A site built from β-strands and their neighbouring loops poses an awkward chemical problem for a helical binder. It has to cover nonpolar side chains while leaving the polar groups among them with either water or a new hydrogen-bonding partner. Here the site belongs to a Flavobacterium auto-transporter adhesin head GIN domain-containing protein, and the design is a 66-residue minibinder.

Target sequence: MTTVSCKSQNLEAKELKNFKLKNLIGNINYFQSYTLVDNLVNIVIIKNPPGSAKNEESGEVSNNLYLSKCEFGELPICKLYLLENFININIVKVYEDKKNIKIDITSGNFNQRKSNTILISLN

Starting binder: SLEELEKALEELEEKLEKQKEEMIKKMSKGLSEEQQIIAALLISPGYAHKYERDAKKIIEEFKKNN

In silico complex, binder last:
């Protein structure tokens, strides 16, 4: 019985020393791209510092949602959007109709979830 | 030739990288350093999508002529 020896090579990871990049990446809770009808939508959710949730119900850290909308077409015209200070945000659905990009979310502490839809106008 | 195709794809990539850098500069007005990094992160997939679409057109034209 003949065995074939397969060896993997170790890859060495090298540390990046850039403090701002390390801090930003370490605070990303979410990143996702959505290919919609006429737009590519990208969402990143960034954790705020400890104590940032000024909401007494949770005691948790708030998060900010950054969103880009880039139109498909000859020039990728992009716009950037910010919504601040969500507690335990979850992205439920991202979709597009003729008037808006719509982002259904839930947020709030675990005992009192609320649902909202973020609207981004396509004008 | 394959060399002509490779050159066309490199030129496309360089063009789009310049366009992306110009967009980042325009968006960076009024943004913190951290927000500028976030803006670059968030718009890059749009430019990657544009590259893929335009590269596909270049490849299809190459196939028709060869």
């Amino acid at each position: 019985m003949t065995t074939v020896s397969c060896k993997s090579q170790n890859l060495e990871a090298k540390e990046l020393k850039n403090f701002k990049l390390k801090n930003l990446i370490g605070n990303i809770n979410y990143f996702q791209s959505y290919t919609l009808v006429d737009n590519l939508v990208n969402i990143v959710i960034i954790k705020n510092p400890p104590g940032s949730a000024k909401n007494e119900e949770s005691g948790e850290v708030s998060n900010n949602l950054y969103l880009s909308k880039c139109e498909f077409g000859e020039l990728p015209i992009c716009k950037l959007y910010l919504l601040e200070n969500f507690i335990n945000i979850n992205i439920v659905k991202v979709y597009e109709d003729k008037k808006n990009i719509k982002i259904d979310i839930t947020s709030g502490n675990f005992n009192q979830r609320k649902s909202n839809t973020i609207l981004i106008s396509l004008n | 030739s394959l060399e002509e195709l490779e050159k066309a794809l490199e030129e496309l990539e360089e063009k789009l990288e310049k366009q992306k850098e110009e967009m980042i500069k325009k968006m960076s007005k009024g943004l913190s350093e951290e927000q500028q990094i976030i803006a670059a992160l968030l718009i890059s997939p749009g430019y990657a999508h544009k590259y893929e679409r335009d590269a596909k057109k270049i490849i299809e034209e190459f196939k028709k002529n060869n």

The structures and the direction of every change in binding are computed predictions, with no measurement behind them.

The first mutant is Ile38→Ala/Pro45→Lys, and its predicted effect is reduced target engagement relative to the starting design. Both positions lie on the binder's second helix, where Ile38 rests against target Leu24, Ile46 and Tyr66, and Pro45 meets target Asn42. The mutant cannot be placed reliably on the target, so there are no new contacts to read. Lost nonpolar bulk or an awkwardly placed charge could be responsible, and the pair cannot separate them.

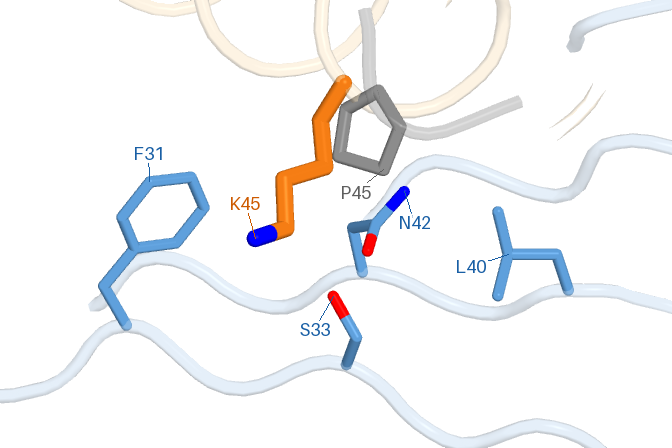
Pro45→Lys, with the old side chain in gray, the new one in orange, and target Phe31, Ser33, Leu40 and Asn42 in blue. The close-ups each come from a single predicted structure, whose polar contacts are dashed; the text counts only contacts that most of the models share.

Next is Leu41→Met/Arg53→Ser, predicted to bind about as strongly as the starting design. Methionine keeps the leucine's contact with target Phe31 and also reaches Ile28 and Val44. Serine gives up the arginine's hydrogen bond to the target's Gly73 backbone, and binder Leu42 loses some packing. Gains and losses may cancel, or both may be small. Neither substitution is kept.

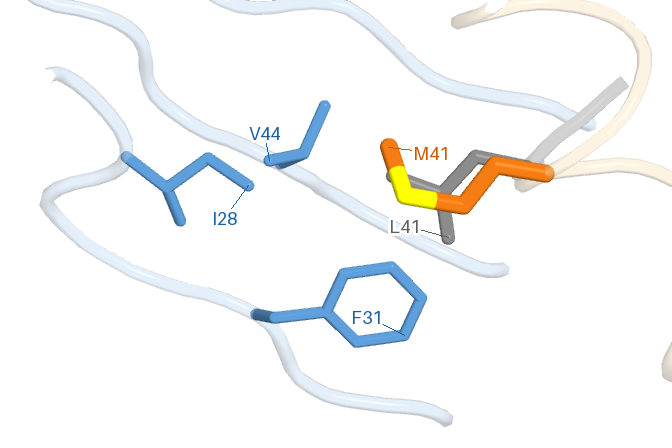
Leu41→Met beside target Ile28, Phe31 and Val44.

Judged against the starting design, the Leu42→Met mutant has a looser predicted hold. Leu42 sits in the middle of the site, among target strand residues including Phe31, Val44, Tyr66 and Leu80, with backbone hydrogen bonds to target Asn42 and Ser68. With methionine, no dependable bound arrangement emerges. Perhaps this version of the interface needs the compact, branched leucine to seat the helix, so leucine stays.

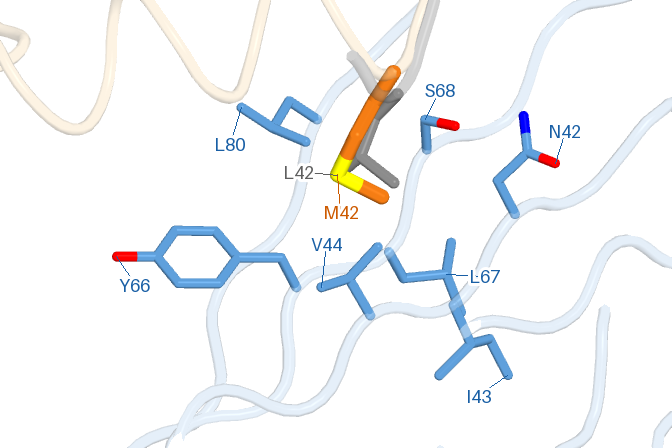
Leu42→Met among target Asn42, Val44, Tyr66, Ser68 and Leu80.

In the Lys29→Glu/Gly46→Phe mutant, the modelled bond with the target is stronger than in the starting design. Binder position 29 is in a loop and makes no lasting contact with either side chain. Gly46, on the second helix, only grazes the target, whereas phenylalanine lies against its Leu40, Cys70, Glu71, Phe72, Pro76 and Cys78. On the binder's first helix, Lys15 gains a salt bridge to target Glu74 and Met23 meets target Cys78.

Filling a largely nonpolar hollow with a ring is the likeliest explanation, and replacing glycine may also steady the helix, although neither substitution is tested alone. Both go forward in the best design so far.

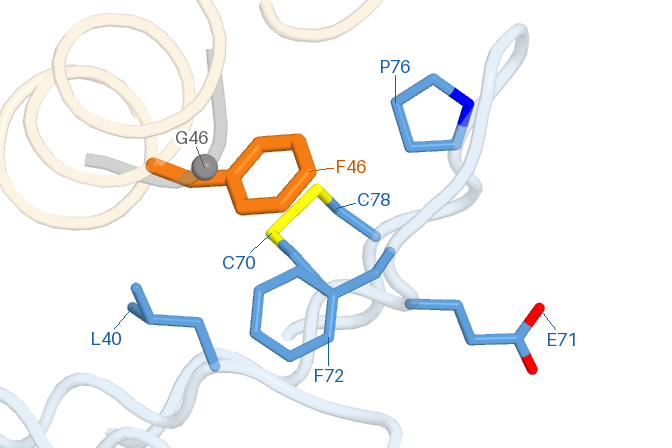
Gly46→Phe with target Leu40, Cys70, Glu71, Phe72, Pro76 and Cys78.

Met27→Asp is expected to make the binder less potent at binding than the best design so far. From the first helix, Met27 lies across target Cys78, Lys79 and Leu80, while aspartate hardly reaches that strand. Binder Leu42 also loses its backbone hydrogen bond to target Ser68, and binder Ile43 comes away from target Cys78. A carboxylate is probably costly beside this greasy patch, especially as it forms no salt bridge with target Lys79. Methionine is retained.

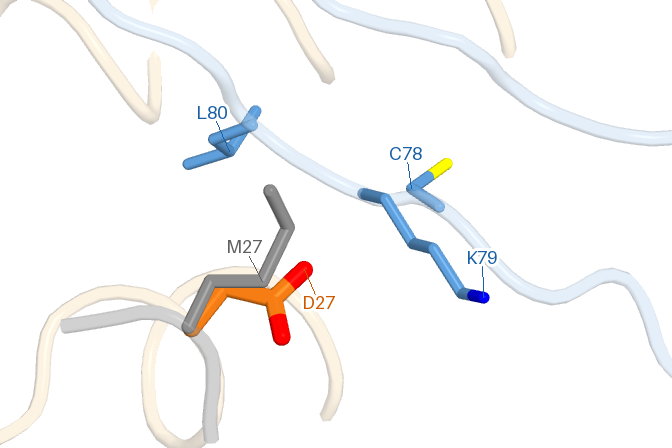
Met27→Asp opposite target Cys78, Lys79 and Leu80.

For Leu42→Val/Phe46→Tyr, computed engagement is reduced relative to the best design so far. Valine preserves the backbone hydrogen bonds but touches only target Val44 and Ser68, leaving Phe31 and Tyr66 behind. Tyrosine occupies much the same place as phenylalanine, adding a hydrogen bond to the target's Glu71 backbone while losing Cys78. The shrunken packing at binder position 42 is a plausible cause, but the added hydroxyl could carry its own cost. The pair is dropped.

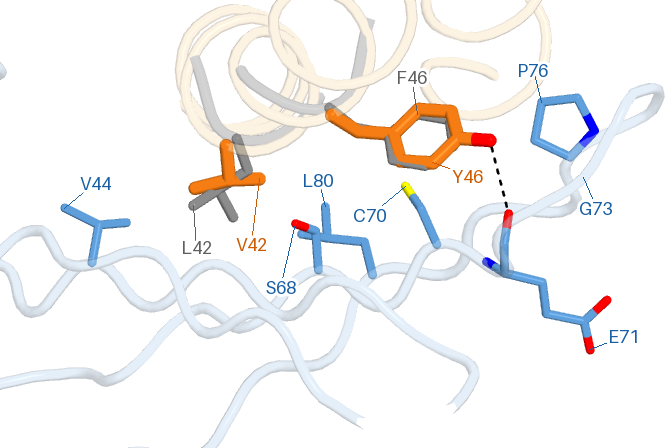
Leu42→Val/Phe46→Tyr with target Val44, Ser68, Cys70, Glu71 and Pro76.

Leu42→Met now appears in the design carrying Glu29 and Phe46, and it is predicted to bind about as strongly as that design. Methionine keeps much of the leucine's packing and adds target Leu80, but loses target Phe31, Ile43 and the backbone hydrogen bond to Ser68. The same substitution was harmful earlier, which suggests that an interface better anchored elsewhere can accommodate a more flexible side chain here. With no gain, leucine remains.

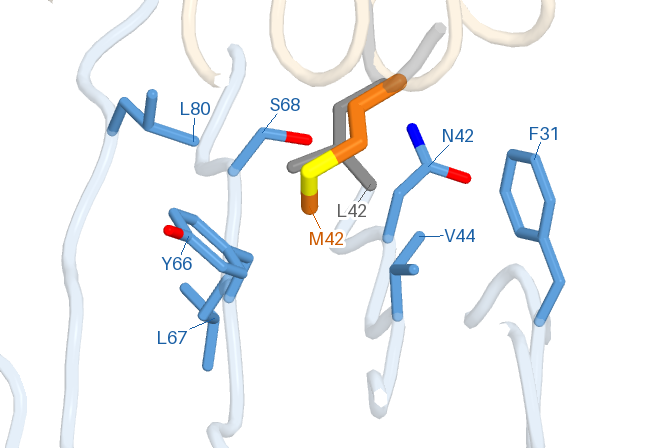
Leu42→Met with target Phe31, Asn42, Val44, Tyr66, Ser68 and Leu80.

Against the best design so far, the Pro45→Asn mutant's predicted hold is firmer. In this background proline touches only target Phe31. Asparagine keeps that contact, settles against target Asn42, and hydrogen bonds to both that residue and target Ser33. Its short amide can donate and accept, which seems well suited to this polar stretch of the sheet. Removing a proline from within a helix may help too.

Farther away, binder Gln19 gains a hydrogen bond to the target's Glu74 backbone, and binder Lys50 and Arg53 meet target Phe72, while binder Met27 and Leu42 shed some packing. Asn45 joins Glu29 and Phe46 in the best design so far.

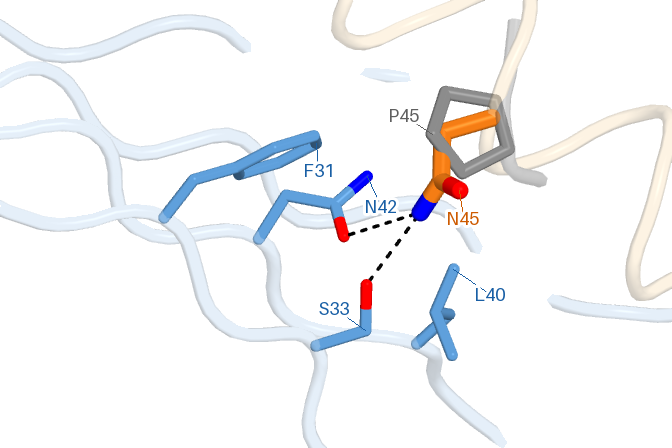
Pro45→Asn facing target Phe31, Ser33, Leu40 and Asn42.

In the Met23→Phe/Lys50→Gln mutant, the predicted bond with the target is far weaker than in the best design so far. Phenylalanine keeps the methionine's contact with target Cys78 and adds Ile77. Glutamine retains the lysine's contact with target Phe72 and its hydrogen bond to the Gly73 backbone, but loses Pro76. These modest differences do not explain so large a drop. Crowding at binder position 23 and the lost charge at 50 are both candidates, and neither substitution is kept.

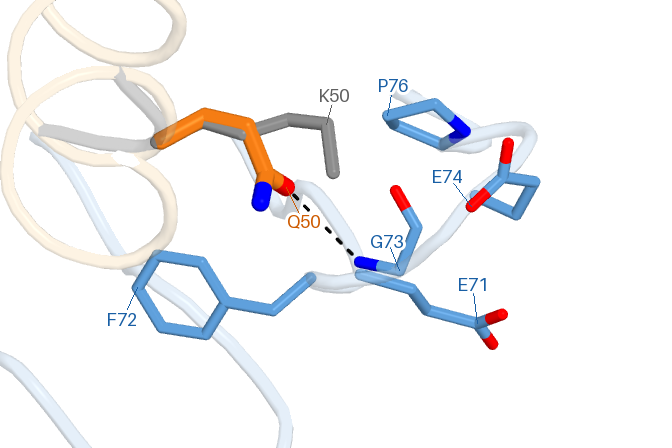
Lys50→Gln beside target Glu71, Phe72, Gly73, Glu74 and Pro76.

Tyr47→Phe/Lys50→Ile is predicted to leave the binder less potent at binding than the best design so far. Tyr47 leans on target Pro76, but here phenylalanine finds no stable contact. Isoleucine merely brushes that proline, and loses both the lysine's packing against target Phe72 and its hydrogen bond to Gly73. A short, branched hydrocarbon has nothing to offer a backbone carbonyl, which may account for the loss. This pair is also set aside.

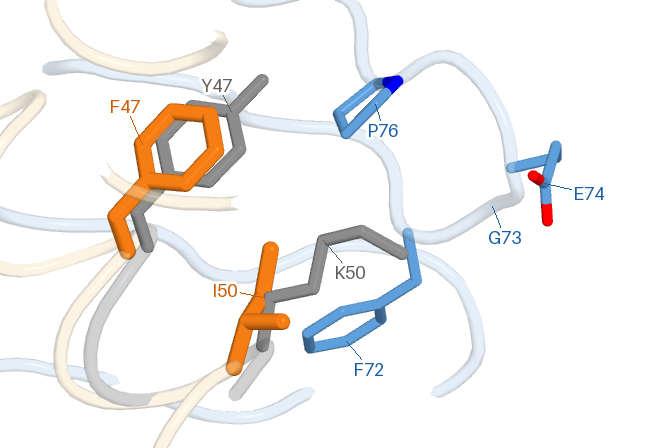
Tyr47→Phe/Lys50→Ile with target Phe72, Gly73, Glu74 and Pro76.

With Tyr47→Phe alone, modelled engagement is comparable to the best design so far. Either ring rests on target Pro76, so the hydroxyl looks dispensable. That points to Lys50→Ile as the source of trouble in the preceding pair, whether by itself or in combination. Tyr47 stays.

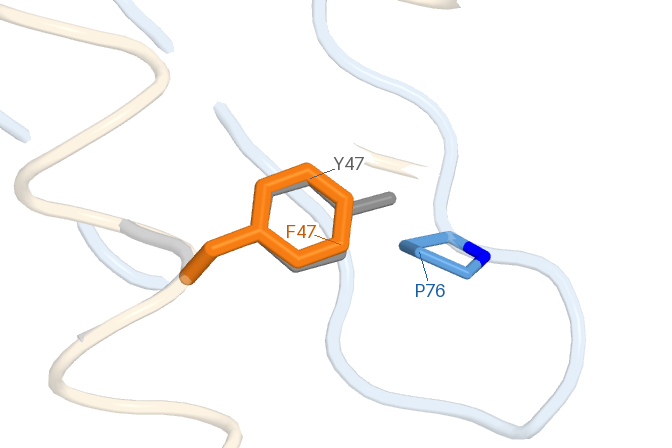
Tyr47→Phe next to target Pro76.

The Glu34→Met mutant is computed to bind about as strongly as the best design so far. Near the start of the second helix, glutamate only skims target Leu24 and Ile46, and methionine only skims Leu24. A greasier side chain presumably earns little when it is not buried, and the substitution is not adopted.

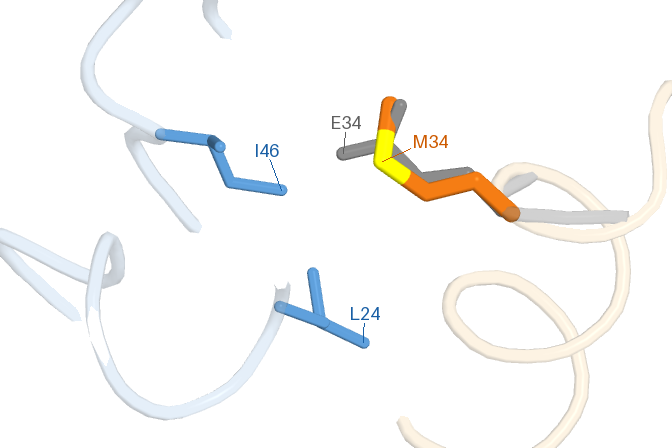
Glu34→Met near target Leu24 and Ile46.

Compared with the best design so far, the Ile37→Val mutant's expected hold is neither firmer nor looser. Both side chains touch Leu24 on a target helix, so the extra carbon of isoleucine appears to add little at this edge of the site. Ile37 is left in place.

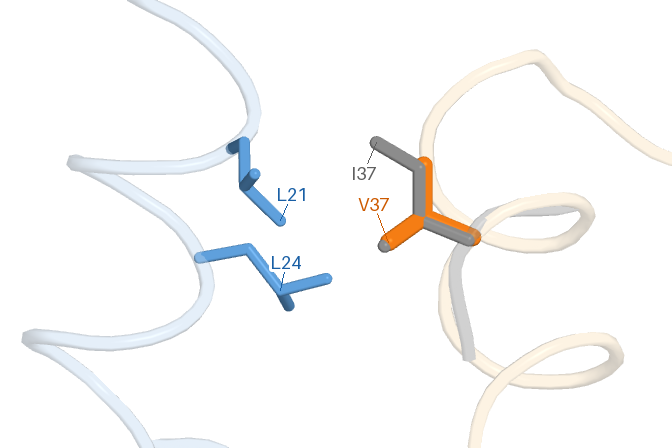
Ile37→Val with target Leu21 and Leu24.

In the Gln35→Leu/Leu41→Val mutant, the computed bond with the target is weaker than in the best design so far. Each position keeps its target partner, Tyr66 for 35 and Phe31 for 41. The visible losses lie elsewhere, as binder Met27 leaves target Lys79 and binder Leu42 leaves target Val44. Valine is shorter than leucine and less comfortable in a helix, so it might shift the binder's seating, but the contacts do not identify a culprit. Neither change is carried forward.

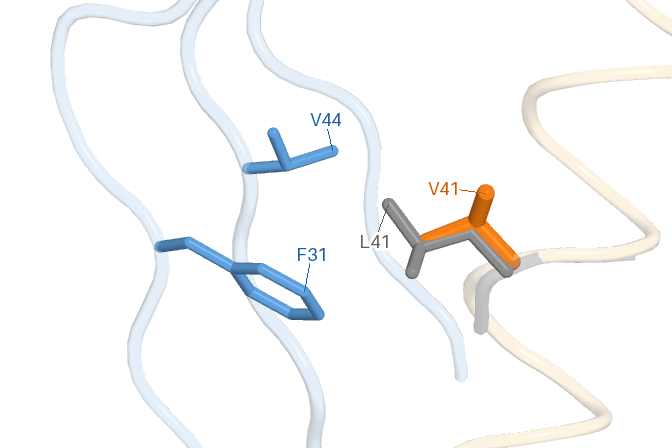
Leu41→Val beside target Phe31 and Val44.

Met23→Trp/Phe46→Val is predicted to make the binder far less potent at binding than the best design so far. Tryptophan keeps target Cys78, adds Ile77 and hydrogen bonds to the Pro76 backbone. Valine reaches only target Leu40 and Cys70, giving up the ring's contacts with Glu71, Phe72, Pro76 and Cys78. Binder Tyr47 and Lys50 also lose packing against the target loop. Emptying the hollow is an attractive explanation, but both mutants with an aromatic residue at binder position 23 fare very poorly, so bulk there may contribute. The pair is rejected.

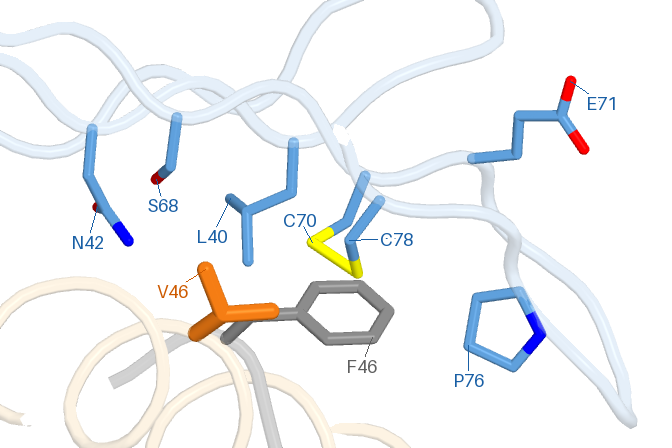
Phe46→Val among target Leu40, Cys70, Glu71, Pro76 and Cys78.

For Met27→Ala, predicted engagement is comparable to the best design so far. Alanine gives up the methionine's packing against target Lys79 and Leu80, keeping only a glancing touch on the latter. That packing therefore seems expendable, and the earlier aspartate probably suffered more from its charge than from its size, although the backgrounds differ at binder position 45. Met27 is kept.

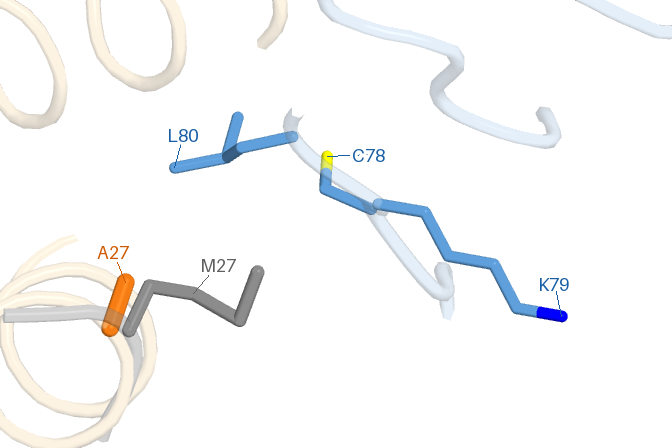
Met27→Ala opposite target Cys78, Lys79 and Leu80.

The best design overall is Lys29→Glu/Pro45→Asn/Gly46→Phe, which is predicted to bind far better than the starting design and has a confidently modelled interface.

Final binder: SLEELEKALEELEEKLEKQKEEMIKKMSEGLSEEQQIIAALLISNFYAHKYERDAKKIIEEFKKNN

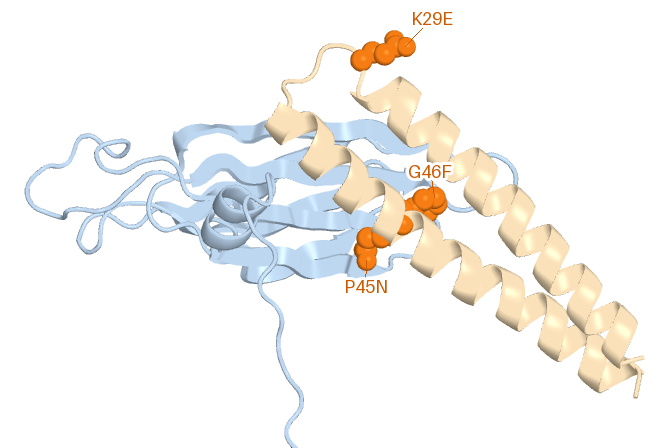
The whole complex, with the target in pale blue, the binder in pale orange, and the Lys29→Glu/Pro45→Asn/Gly46→Phe side chains as orange spheres.

The predictions favor a binder whose second helix carries most of the interface. They prefer a long nonpolar side chain at 42 against target Val44 and Ser68, with leucine the safer choice, and a small hydrogen-bonding amide at 45 facing target Ser33 and Asn42. At 46 they point to phenylalanine between target Leu40, Cys70, Phe72 and Pro76, and at 50 to lysine reaching the target's Gly73 backbone, though that evidence comes from paired substitutions. Nonpolar bulk at binder positions 38 and 41 is worth keeping with the same caveat.

There is more freedom at the binder's margins, where Ala27, Met34, Val37 and Phe47 are each tolerated. The changes to avoid are aspartate at 27 and, on the evidence of the pairs, aromatic bulk at 23, lysine at 45, replacement of Lys50, and smaller side chains at 38, 41, 42 or 46.